# Fitting a minibinder to a small heat shock protein domain

The target is an SHSP (small heat shock protein) domain-containing protein from the Pentapetalae group of flowering plants, and the sequence used may be a single domain of it.

Target sequence: MDVVESERNYVLTVEVPGVSSKDIRVEVSDQKLTVMGMRRAWKVSAFSNESIMSYHKREITQGPYQITWPLPTNVNKDRVSAEFVEGFLQIIVPKL

Starting minibinder, 64 residues long: SEITVYYVGEVKDKETGNYYYLYYFIDENGKKRYLVLQYNEKKGRDPIEFLVTEKRYKKLLALQ

Modelled complex:
Amino acid sequence: MDVVESERNYVLTVEVPGVSSKDIRVEVSDQKLTVMGMRRAWKVSAFSNESIMSYHKREITQGPYQITWPLPTNVNKDRVSAEFVEGFLQIIVPKL
Amino acid sequence: SEITVYYVGEVKDKETGNYYYLYYFIDENGKKRYLVLQYNEKKGRDPIEFLVTEKRYKKLLALQ
């Protein structure tokens, strides 16, 4: 996750390859912003309708994830927004 | 264990063009949680799911 500060905003960018927007949740509390989600396995059967016999390499990360960022005191927590673009979740946190 | 999600309504923020679908539920610890689905037709069609503070939730309700 990258956090970029500009004059009017903090912009958080979370790389979420293979994650659907339906599997992402953003929590905004008084003290922190939390991104939660599920990285799911890509289905091999989508290519051939075959069952898997064995894994020769299995290195792609799967399962739940959570990223937390402590909120600065100078942010407008009531105007936080997000959008999902091409495997990235971008979160806009306005300054007061 | 079963969690019931209650639909409260839909609001639009005309400044941003965002639609918000407003829900709440009682979590496994008995705490009321405020769930908001943010949708913007021009920026994408998939809603983004937020858990927000009660203060934020009430401000969204006031847009009705």
């Amino acid at each position: 996750m990258d956090v970029v500060e500009s004059e009017r905003n903090y912009v958080l960018t979370v790389e979420v390859p293979g994650v659907s927007s339906k599997d992402i949740r953003v929590e905004v509390s008084d003290q922190k912003l939390t991104v939660m989600g599920m990285r799911r396995a890509w289905k091999v059967s989508a290519f051939s309708n075959e069952s898997i016999m064995s894994y020769h390499k299995r290195e792609i990360t799967q399962g739940p994830y959570q990223i937390t960022w402590p909120l600065p005191t100078n942010v407008n927590k009531d105007r936080v927004s997000a959008e999902f673009v091409e495997g990235f979740l971008q979160i806009i946190v306005p300054k007061l | 264990s079963e969690i019931t999600v209650y639909y409260v309504g839909e609001v639009k923020d005309k400044e941003t063009g965002n639609y918000y679908y407003l829900y709440y539920f009682i979590d496994e610890n008995g705490k009321k949680r405020y769930l908001v689905l943010q949708y913007n037709e021009k920026k994408g069609r998939d809603p983004i799911e937020f858990l927000v503070t009660e203060k934020r939730y009430k401000k969204l309700l006031a847009l009705q």

The site comprises two target strands, Ile24 to Val28 and Ser81 to Phe84, and their neighboring loops. It offers exposed backbone and small hydrophobic residues, bordered by basic Arg25 and Arg79 and acidic Glu27, Asp78 and Glu83. The binder's fourth strand pairs with the backbone of target Val26 and Val28.

All structures and outcomes here come from computational prediction and may not reflect real binding. Each mutant is made from, and compared with, the best binder so far, called the incumbent.

## The paired strand and the loop facing target Arg79

Computationally, the binder carrying T16D+F50M binds comparably to the incumbent, so the starting design stays. Loop residue Thr16 only grazes target Arg79, whereas Asp16 forms a salt bridge with it. On the fourth strand, Met50 keeps the phenylalanine's contact with target Val26 but trades Ser81 and Ala82 for Val80. The two effects may cancel, or both may be small.

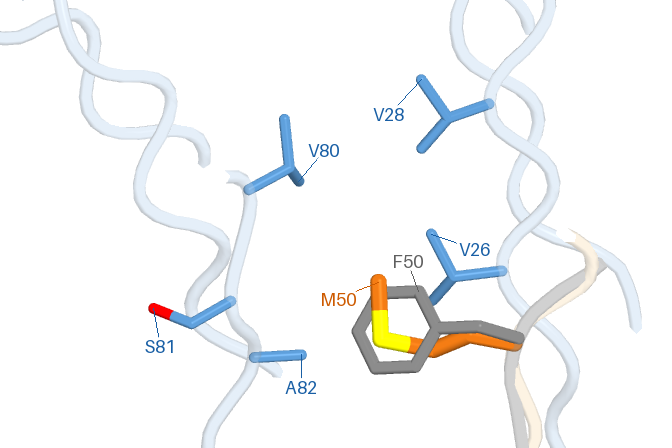
F50M is shown beside target Val26, Val80, Ser81 and Ala82, with the old side chain gray, the new one orange and target residues blue. Here and below, any dashes link polar atoms that lie close in one sampled model; the text counts only contacts that most of the models share.

With E49P+K55E installed, the design is predicted to be an inferior binder. Glu49 pairs with the backbone of target Val26 and forms a salt bridge with Arg25, while Lys55, in the binder's helix, scarcely reaches target Asp78. The mutant cannot be placed reliably on the target, possibly because it loses an attraction to Arg25 and brings an acid near Asp78.

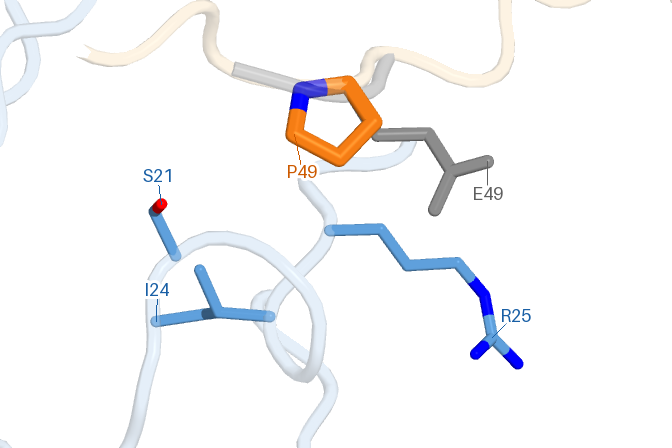
E49P is shown with target Ser21, Ile24 and Arg25.

Relative to the incumbent, D13P+R33Y+E49S is expected to bind worse. Each mutation removes a charged strand residue from a salt bridge: binder Asp13, Arg33 and Glu49 pair with target Arg79, Glu27 and Arg25, respectively. Lost charge complementarity is a plausible cause, although the mutant's own contacts are uncertain.

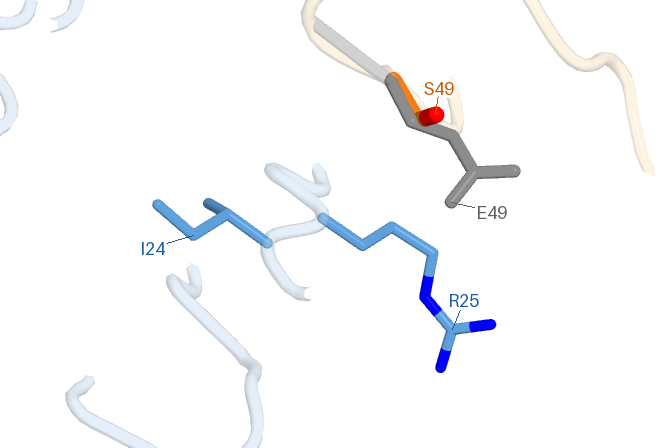
E49S is shown with target Ile24 and Arg25.

Computationally, T16D+I48V+E49D compares very favorably with the incumbent and replaces it. Asp16 again gains a salt bridge to target Arg79. The strand mutations each trim one carbon while preserving the contacts: Val48 rests against target Ala82, and Asp49 holds both Arg25 and the Val26 backbone. Elsewhere, binder Arg45 gains a salt bridge to target Glu83, and binder Gln38 a hydrogen bond to the target's Val80 backbone. Shorter side chains may let the strand settle better, but no single mutation can be credited.

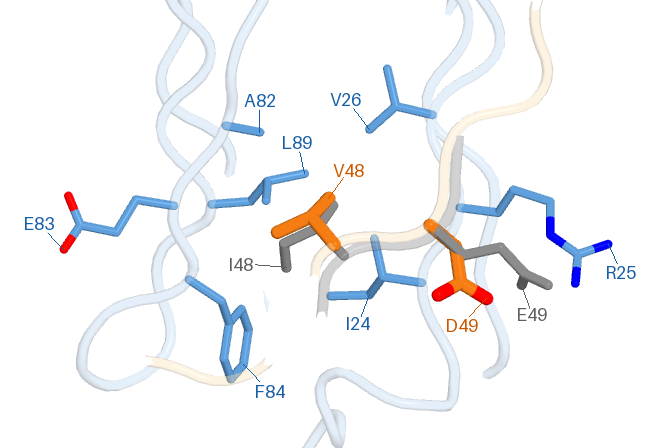
I48V and E49D are shown among target residues including Arg25, Val26, Ala82 and Phe84.

With D16T+R45Y+D49E installed, the design is predicted to be a far inferior binder, with no dependable bound arrangement. The mutant reverses two of the mutations just adopted, giving up the acid facing target Arg79 and lengthening the one facing Arg25. It also removes the loop charge that pairs with target Glu83. Retaining Val48 evidently does not offset these changes.

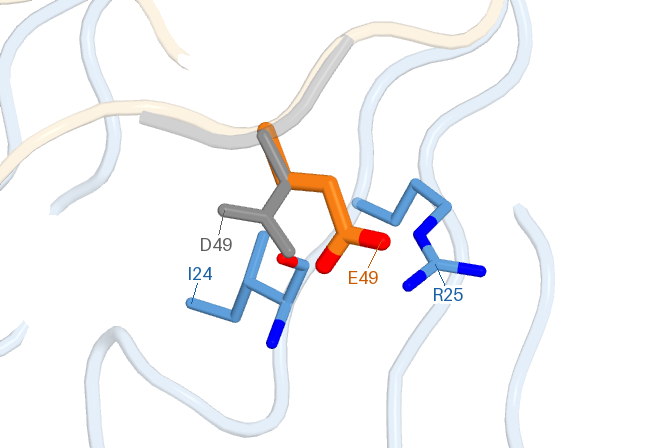
D49E is shown near target Ile24 and Arg25, with the mutant overlaid on the earlier design's pose.

Relative to the incumbent, D13N+D46L+F50L is expected to bind far worse. Asn13 lacks the charge that attracts target Arg79, and the Leu46 side chain cannot hydrogen-bond to target Ser21. Phe50 spreads across target Val26, Val28, Ser81 and Ala82, a patch that leucine may be too small to cover. The mutant's position is unresolved, so these explanations are inferences.

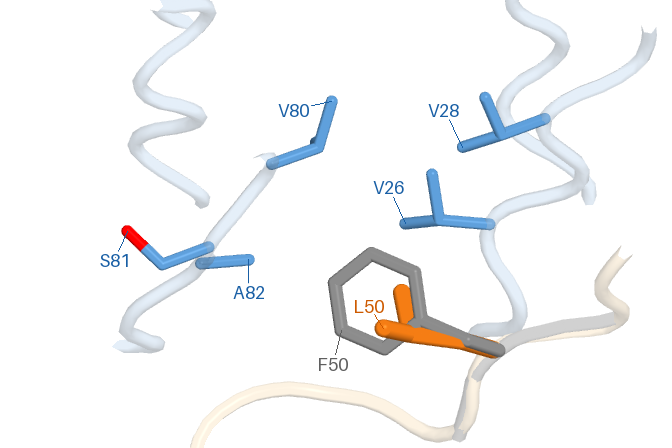
F50L is superimposed on the earlier design's pose, beside target Val26, Val28, Ser81 and Ala82.

Computationally, the binder carrying D16E+D49F binds much less favorably than the incumbent. Both aspartates form salt bridges, to target Arg79 and Arg25 respectively. Glu16 keeps its charge on a longer arm, while Phe49 abandons charge for bulk. No trustworthy complex emerges, but the result fits a preference for an acid at position 49.

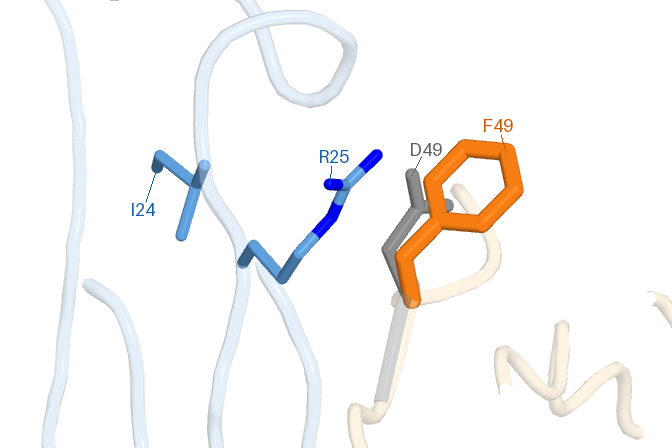
D49F is overlaid on the earlier design's pose, next to target Ile24 and Arg25.

## The strand and its flanking loops

With N40H+K55S installed, the design is predicted to be an equivalent binder, and the incumbent stays. Neither asparagine nor histidine at loop position 40 touches the target consistently. Lys55 has no stable partner in this incumbent, and Ser55 only brushes target Asp78. Both positions appear peripheral enough to tolerate these changes.

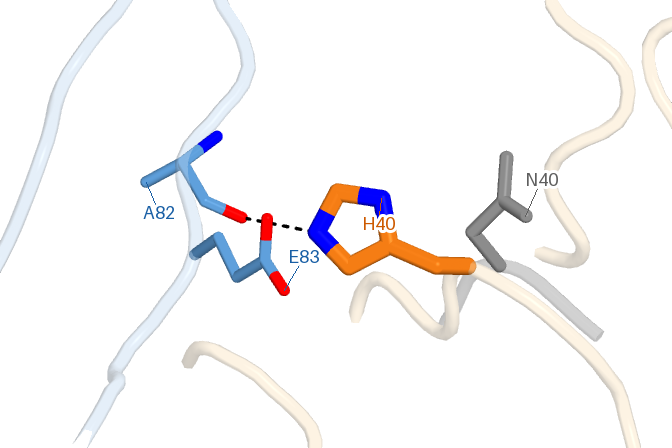
N40H is shown with target Ala82 and Glu83.

Relative to the incumbent, V48Y+L51V+K59H is expected to bind far worse. Val48 sits against target Ala82, where tyrosine may be too bulky. Leu51 lies along target Arg25 and Glu27 while bonding to the backbone of Val26 and Val28, and valine offers less reach. In the helix, His59 probably forfeits the salt bridge to target Asp78. With the new contacts undetermined, any of these could contribute.

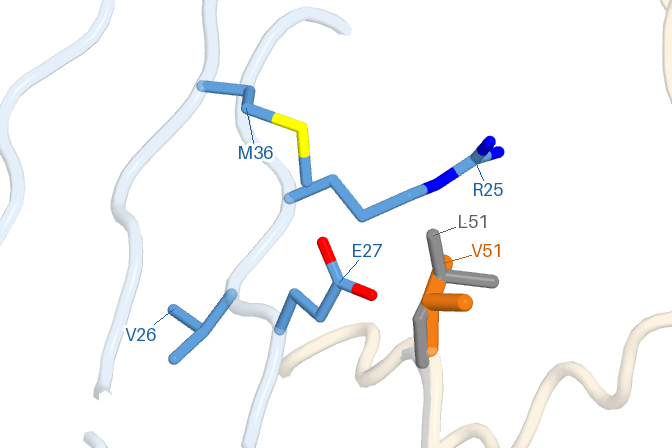
L51V is laid onto the earlier design's pose, with target Arg25, Val26, Glu27 and Met36.

Computationally, K43Q+R45G+V48Q compares very unfavorably with the incumbent and finds no well-defined position. Binder Lys43 and Arg45 both form salt bridges to target Glu83, and the mutant neutralizes both. Glycine may also loosen the loop, while Gln48 puts a polar amide where valine meets the methyl group of target Ala82.

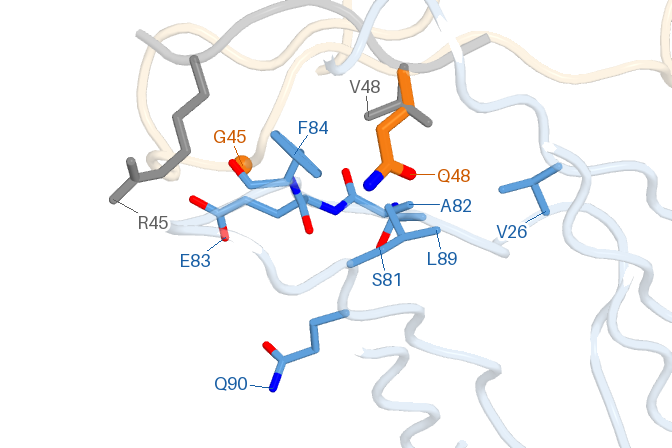
V48Q and R45G are overlaid on the earlier design's pose, near target Ala82, Glu83 and Phe84.

With R45H+D46L+K59E installed, the design is predicted to be a much poorer binder. The original residues make polar contacts with target Glu83, Ser21 and Asp78, respectively. The new geometry is uncertain, but the chemistry looks unsuitable: histidine is mostly neutral, leucine is nonpolar, and glutamate would repel Asp78.

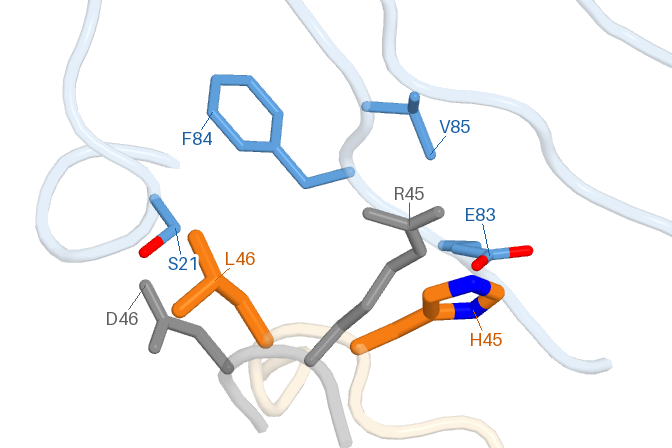
R45H and D46L are superimposed on the earlier design's pose, with target Ser21, Glu83 and Val85.

Relative to the incumbent, E15L+V48A+T53I is expected to bind far worse, and its placement is unreliable. Leu15 cannot replace the glutamate's salt bridge to target Arg79, Ala48 offers less surface to target Ala82, and Ile53 puts a larger, nonpolar group where threonine meets target Ser29. Larger, polar and smaller replacements for Val48 all accompany losses, though never in isolation.

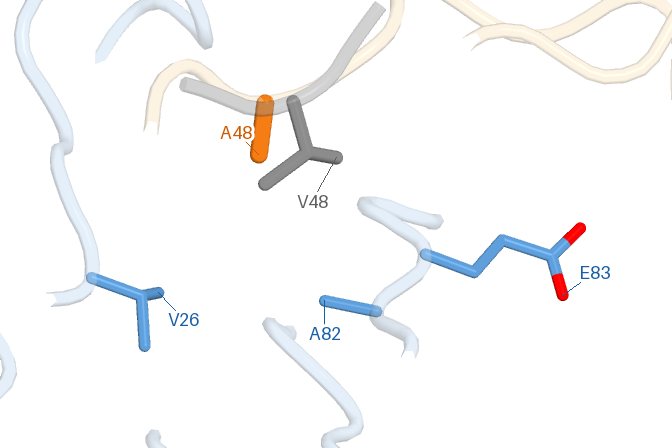
V48A is laid onto the earlier design's pose, beside target Val26, Ala82 and Glu83.

Computationally, the binder carrying Q38L+D46P binds less favorably than the incumbent. On the third strand, Leu38 still lies against target Ser81 but loses the glutamine's hydrogen bonds to the backbone of Val80 and Ala82. Pro46 reduces a hydrogen bond with target Ser21 to a glancing touch. Packing alone seems a poor substitute for these polar contacts.

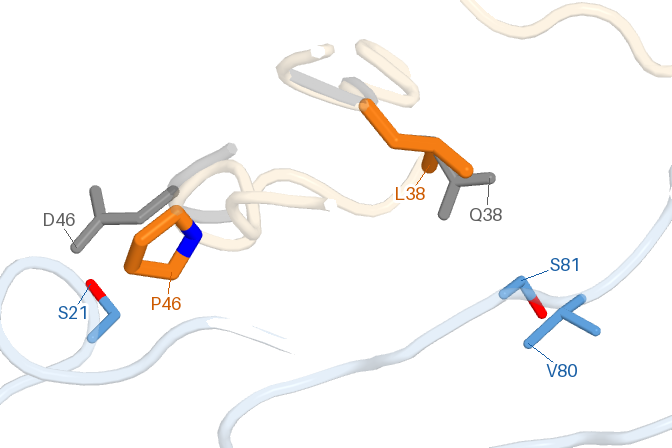
Q38L and D46P are shown with target Ser21, Val80 and Ser81, the old binder overlaid on the new pose.

## Around target Arg25 and Asp78

With L35K+K42N installed, the design is predicted to be a superior binder and becomes the incumbent. Leu35, on the third strand, rests against target Arg25, and Lys35 puts a like charge near that arginine. Loop position 42 has no lasting contact in either form. Binder Lys43 gains packing against target Glu83, but binder Arg45 lets go of that residue and binder Asp46 loses its bond to target Ser21. These contacts do not explain the improvement.

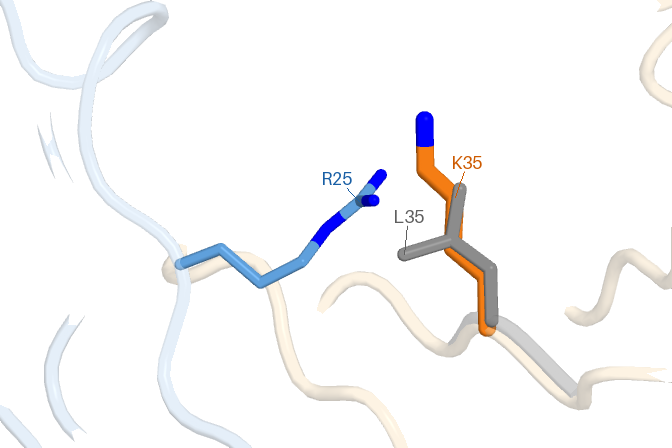
L35K is shown with target Arg25.

Relative to this incumbent, D16T+D49P+L51I is expected to bind far worse. Strand pairing survives: Pro49 still bonds to the backbone of target Val26, and Ile51 reproduces the leucine's contacts. However, Thr16 and Pro49 lose the salt bridges to target Arg79 and Arg25. This suggests that backbone pairing needs the support of complementary charges.

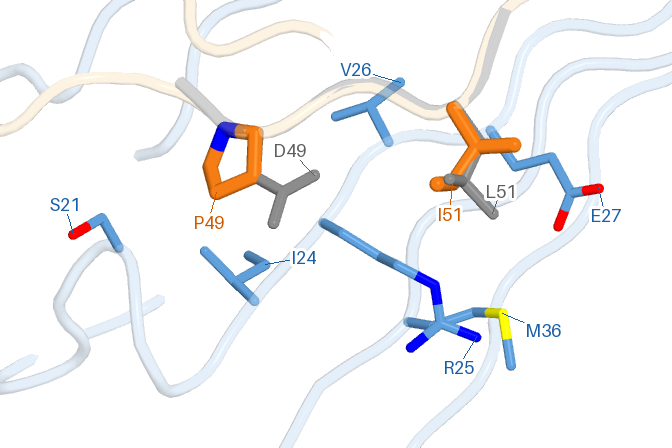
L51I and D49P are shown among target residues including Arg25, Val26 and Glu27.

Computationally, K55N+R56Y binds comparably to the incumbent and is not carried forward. Asn55 gives up only a marginal contact with target Asp78. Tyr56, like the arginine it replaces in the helix, leans on Asp78 and bonds to its backbone. It also removes a like charge near target Arg79, with no evident net benefit.

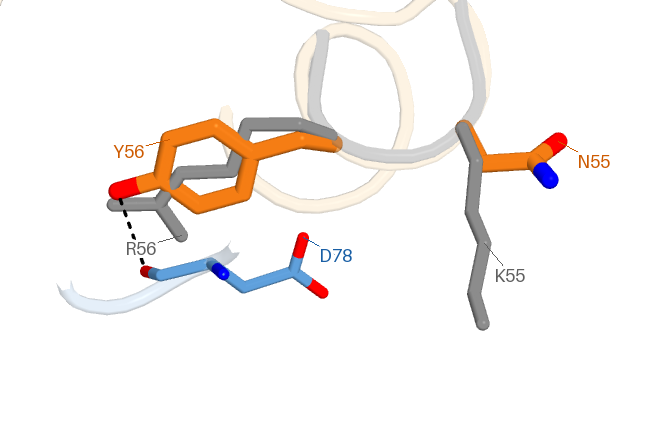
R56Y and K55N are shown with target Asp78.

With V5E+N40H+K59L installed, the design is predicted to be a better binder and takes over as incumbent. Loop residue Val5 has no regular partner, whereas Glu5 forms a salt bridge with target Arg25, perhaps offsetting binder Lys35. His40 only skims target Ala82 and Glu83. Leu59 exchanges a salt bridge with target Asp78 for packing, and binder Lys55 takes up that bridge. The added acid is a plausible contributor, but its effect is not isolated.

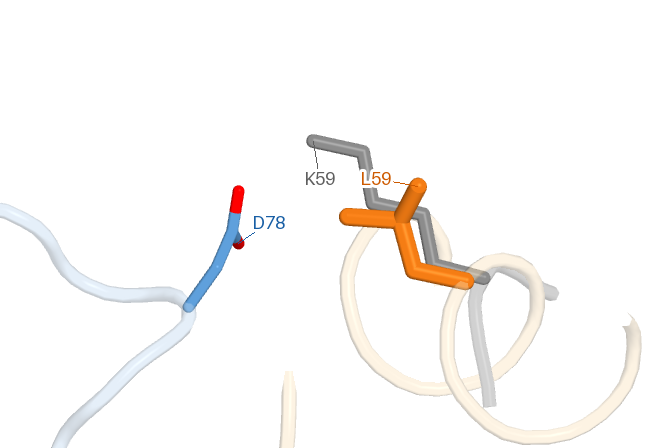
K59L is shown with target Asp78.

## The interface as a whole

The best design overall carries V5E+T16D+L35K+N40H+K42N+I48V+E49D+K59L. It is predicted to bind far better than the starting design, and its interface is modelled with confidence.

Final sequence: SEITEYYVGEVKDKEDGNYYYLYYFIDENGKKRYKVLQYHENKGRDPVDFLVTEKRYKLLLALQ

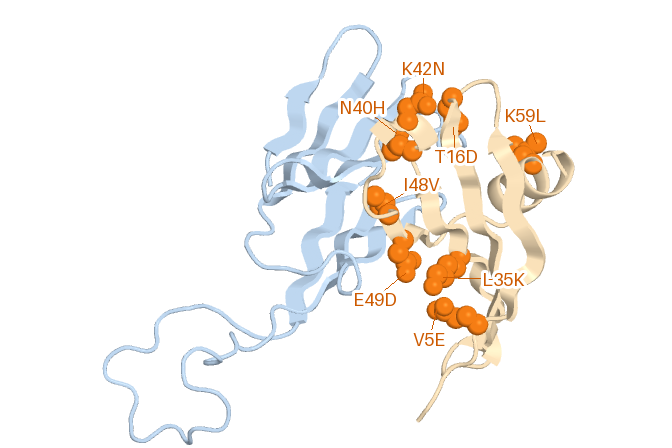
The final complex is shown with the target pale blue, the binder pale orange and side chains that differ from the start as orange spheres.

The predictions favor a binder strand that pairs with target Val26 and Val28 through positions 49 and 51. Along it, they favor compact, hydrophobic Val48 against target Ala82 and Phe84, a short acid at 49, aromatic Phe50 over target Val26 and Val80 to Ala82, and Leu51 alongside target Arg25 and Glu27.

Around the strand, they favor matching charges: acids at binder positions 5 and 49 for target Arg25, acids at 13 and 16 for target Arg79, and bases at 33 for target Glu27, at 43 or 45 for target Glu83, and at 55 or 59 for target Asp78. Polar side chains at 38 and 46 supply hydrogen bonds to the target's Ala82 backbone and Ser21.

The changes to avoid are stripping acids from around the target's arginines, neutralizing the loop facing its Glu83, replacing hydrogen-bonding side chains with nonpolar ones, and greatly altering the size or polarity of binder Val48. Because every mutant combines several mutations, each of these preferences remains an inference.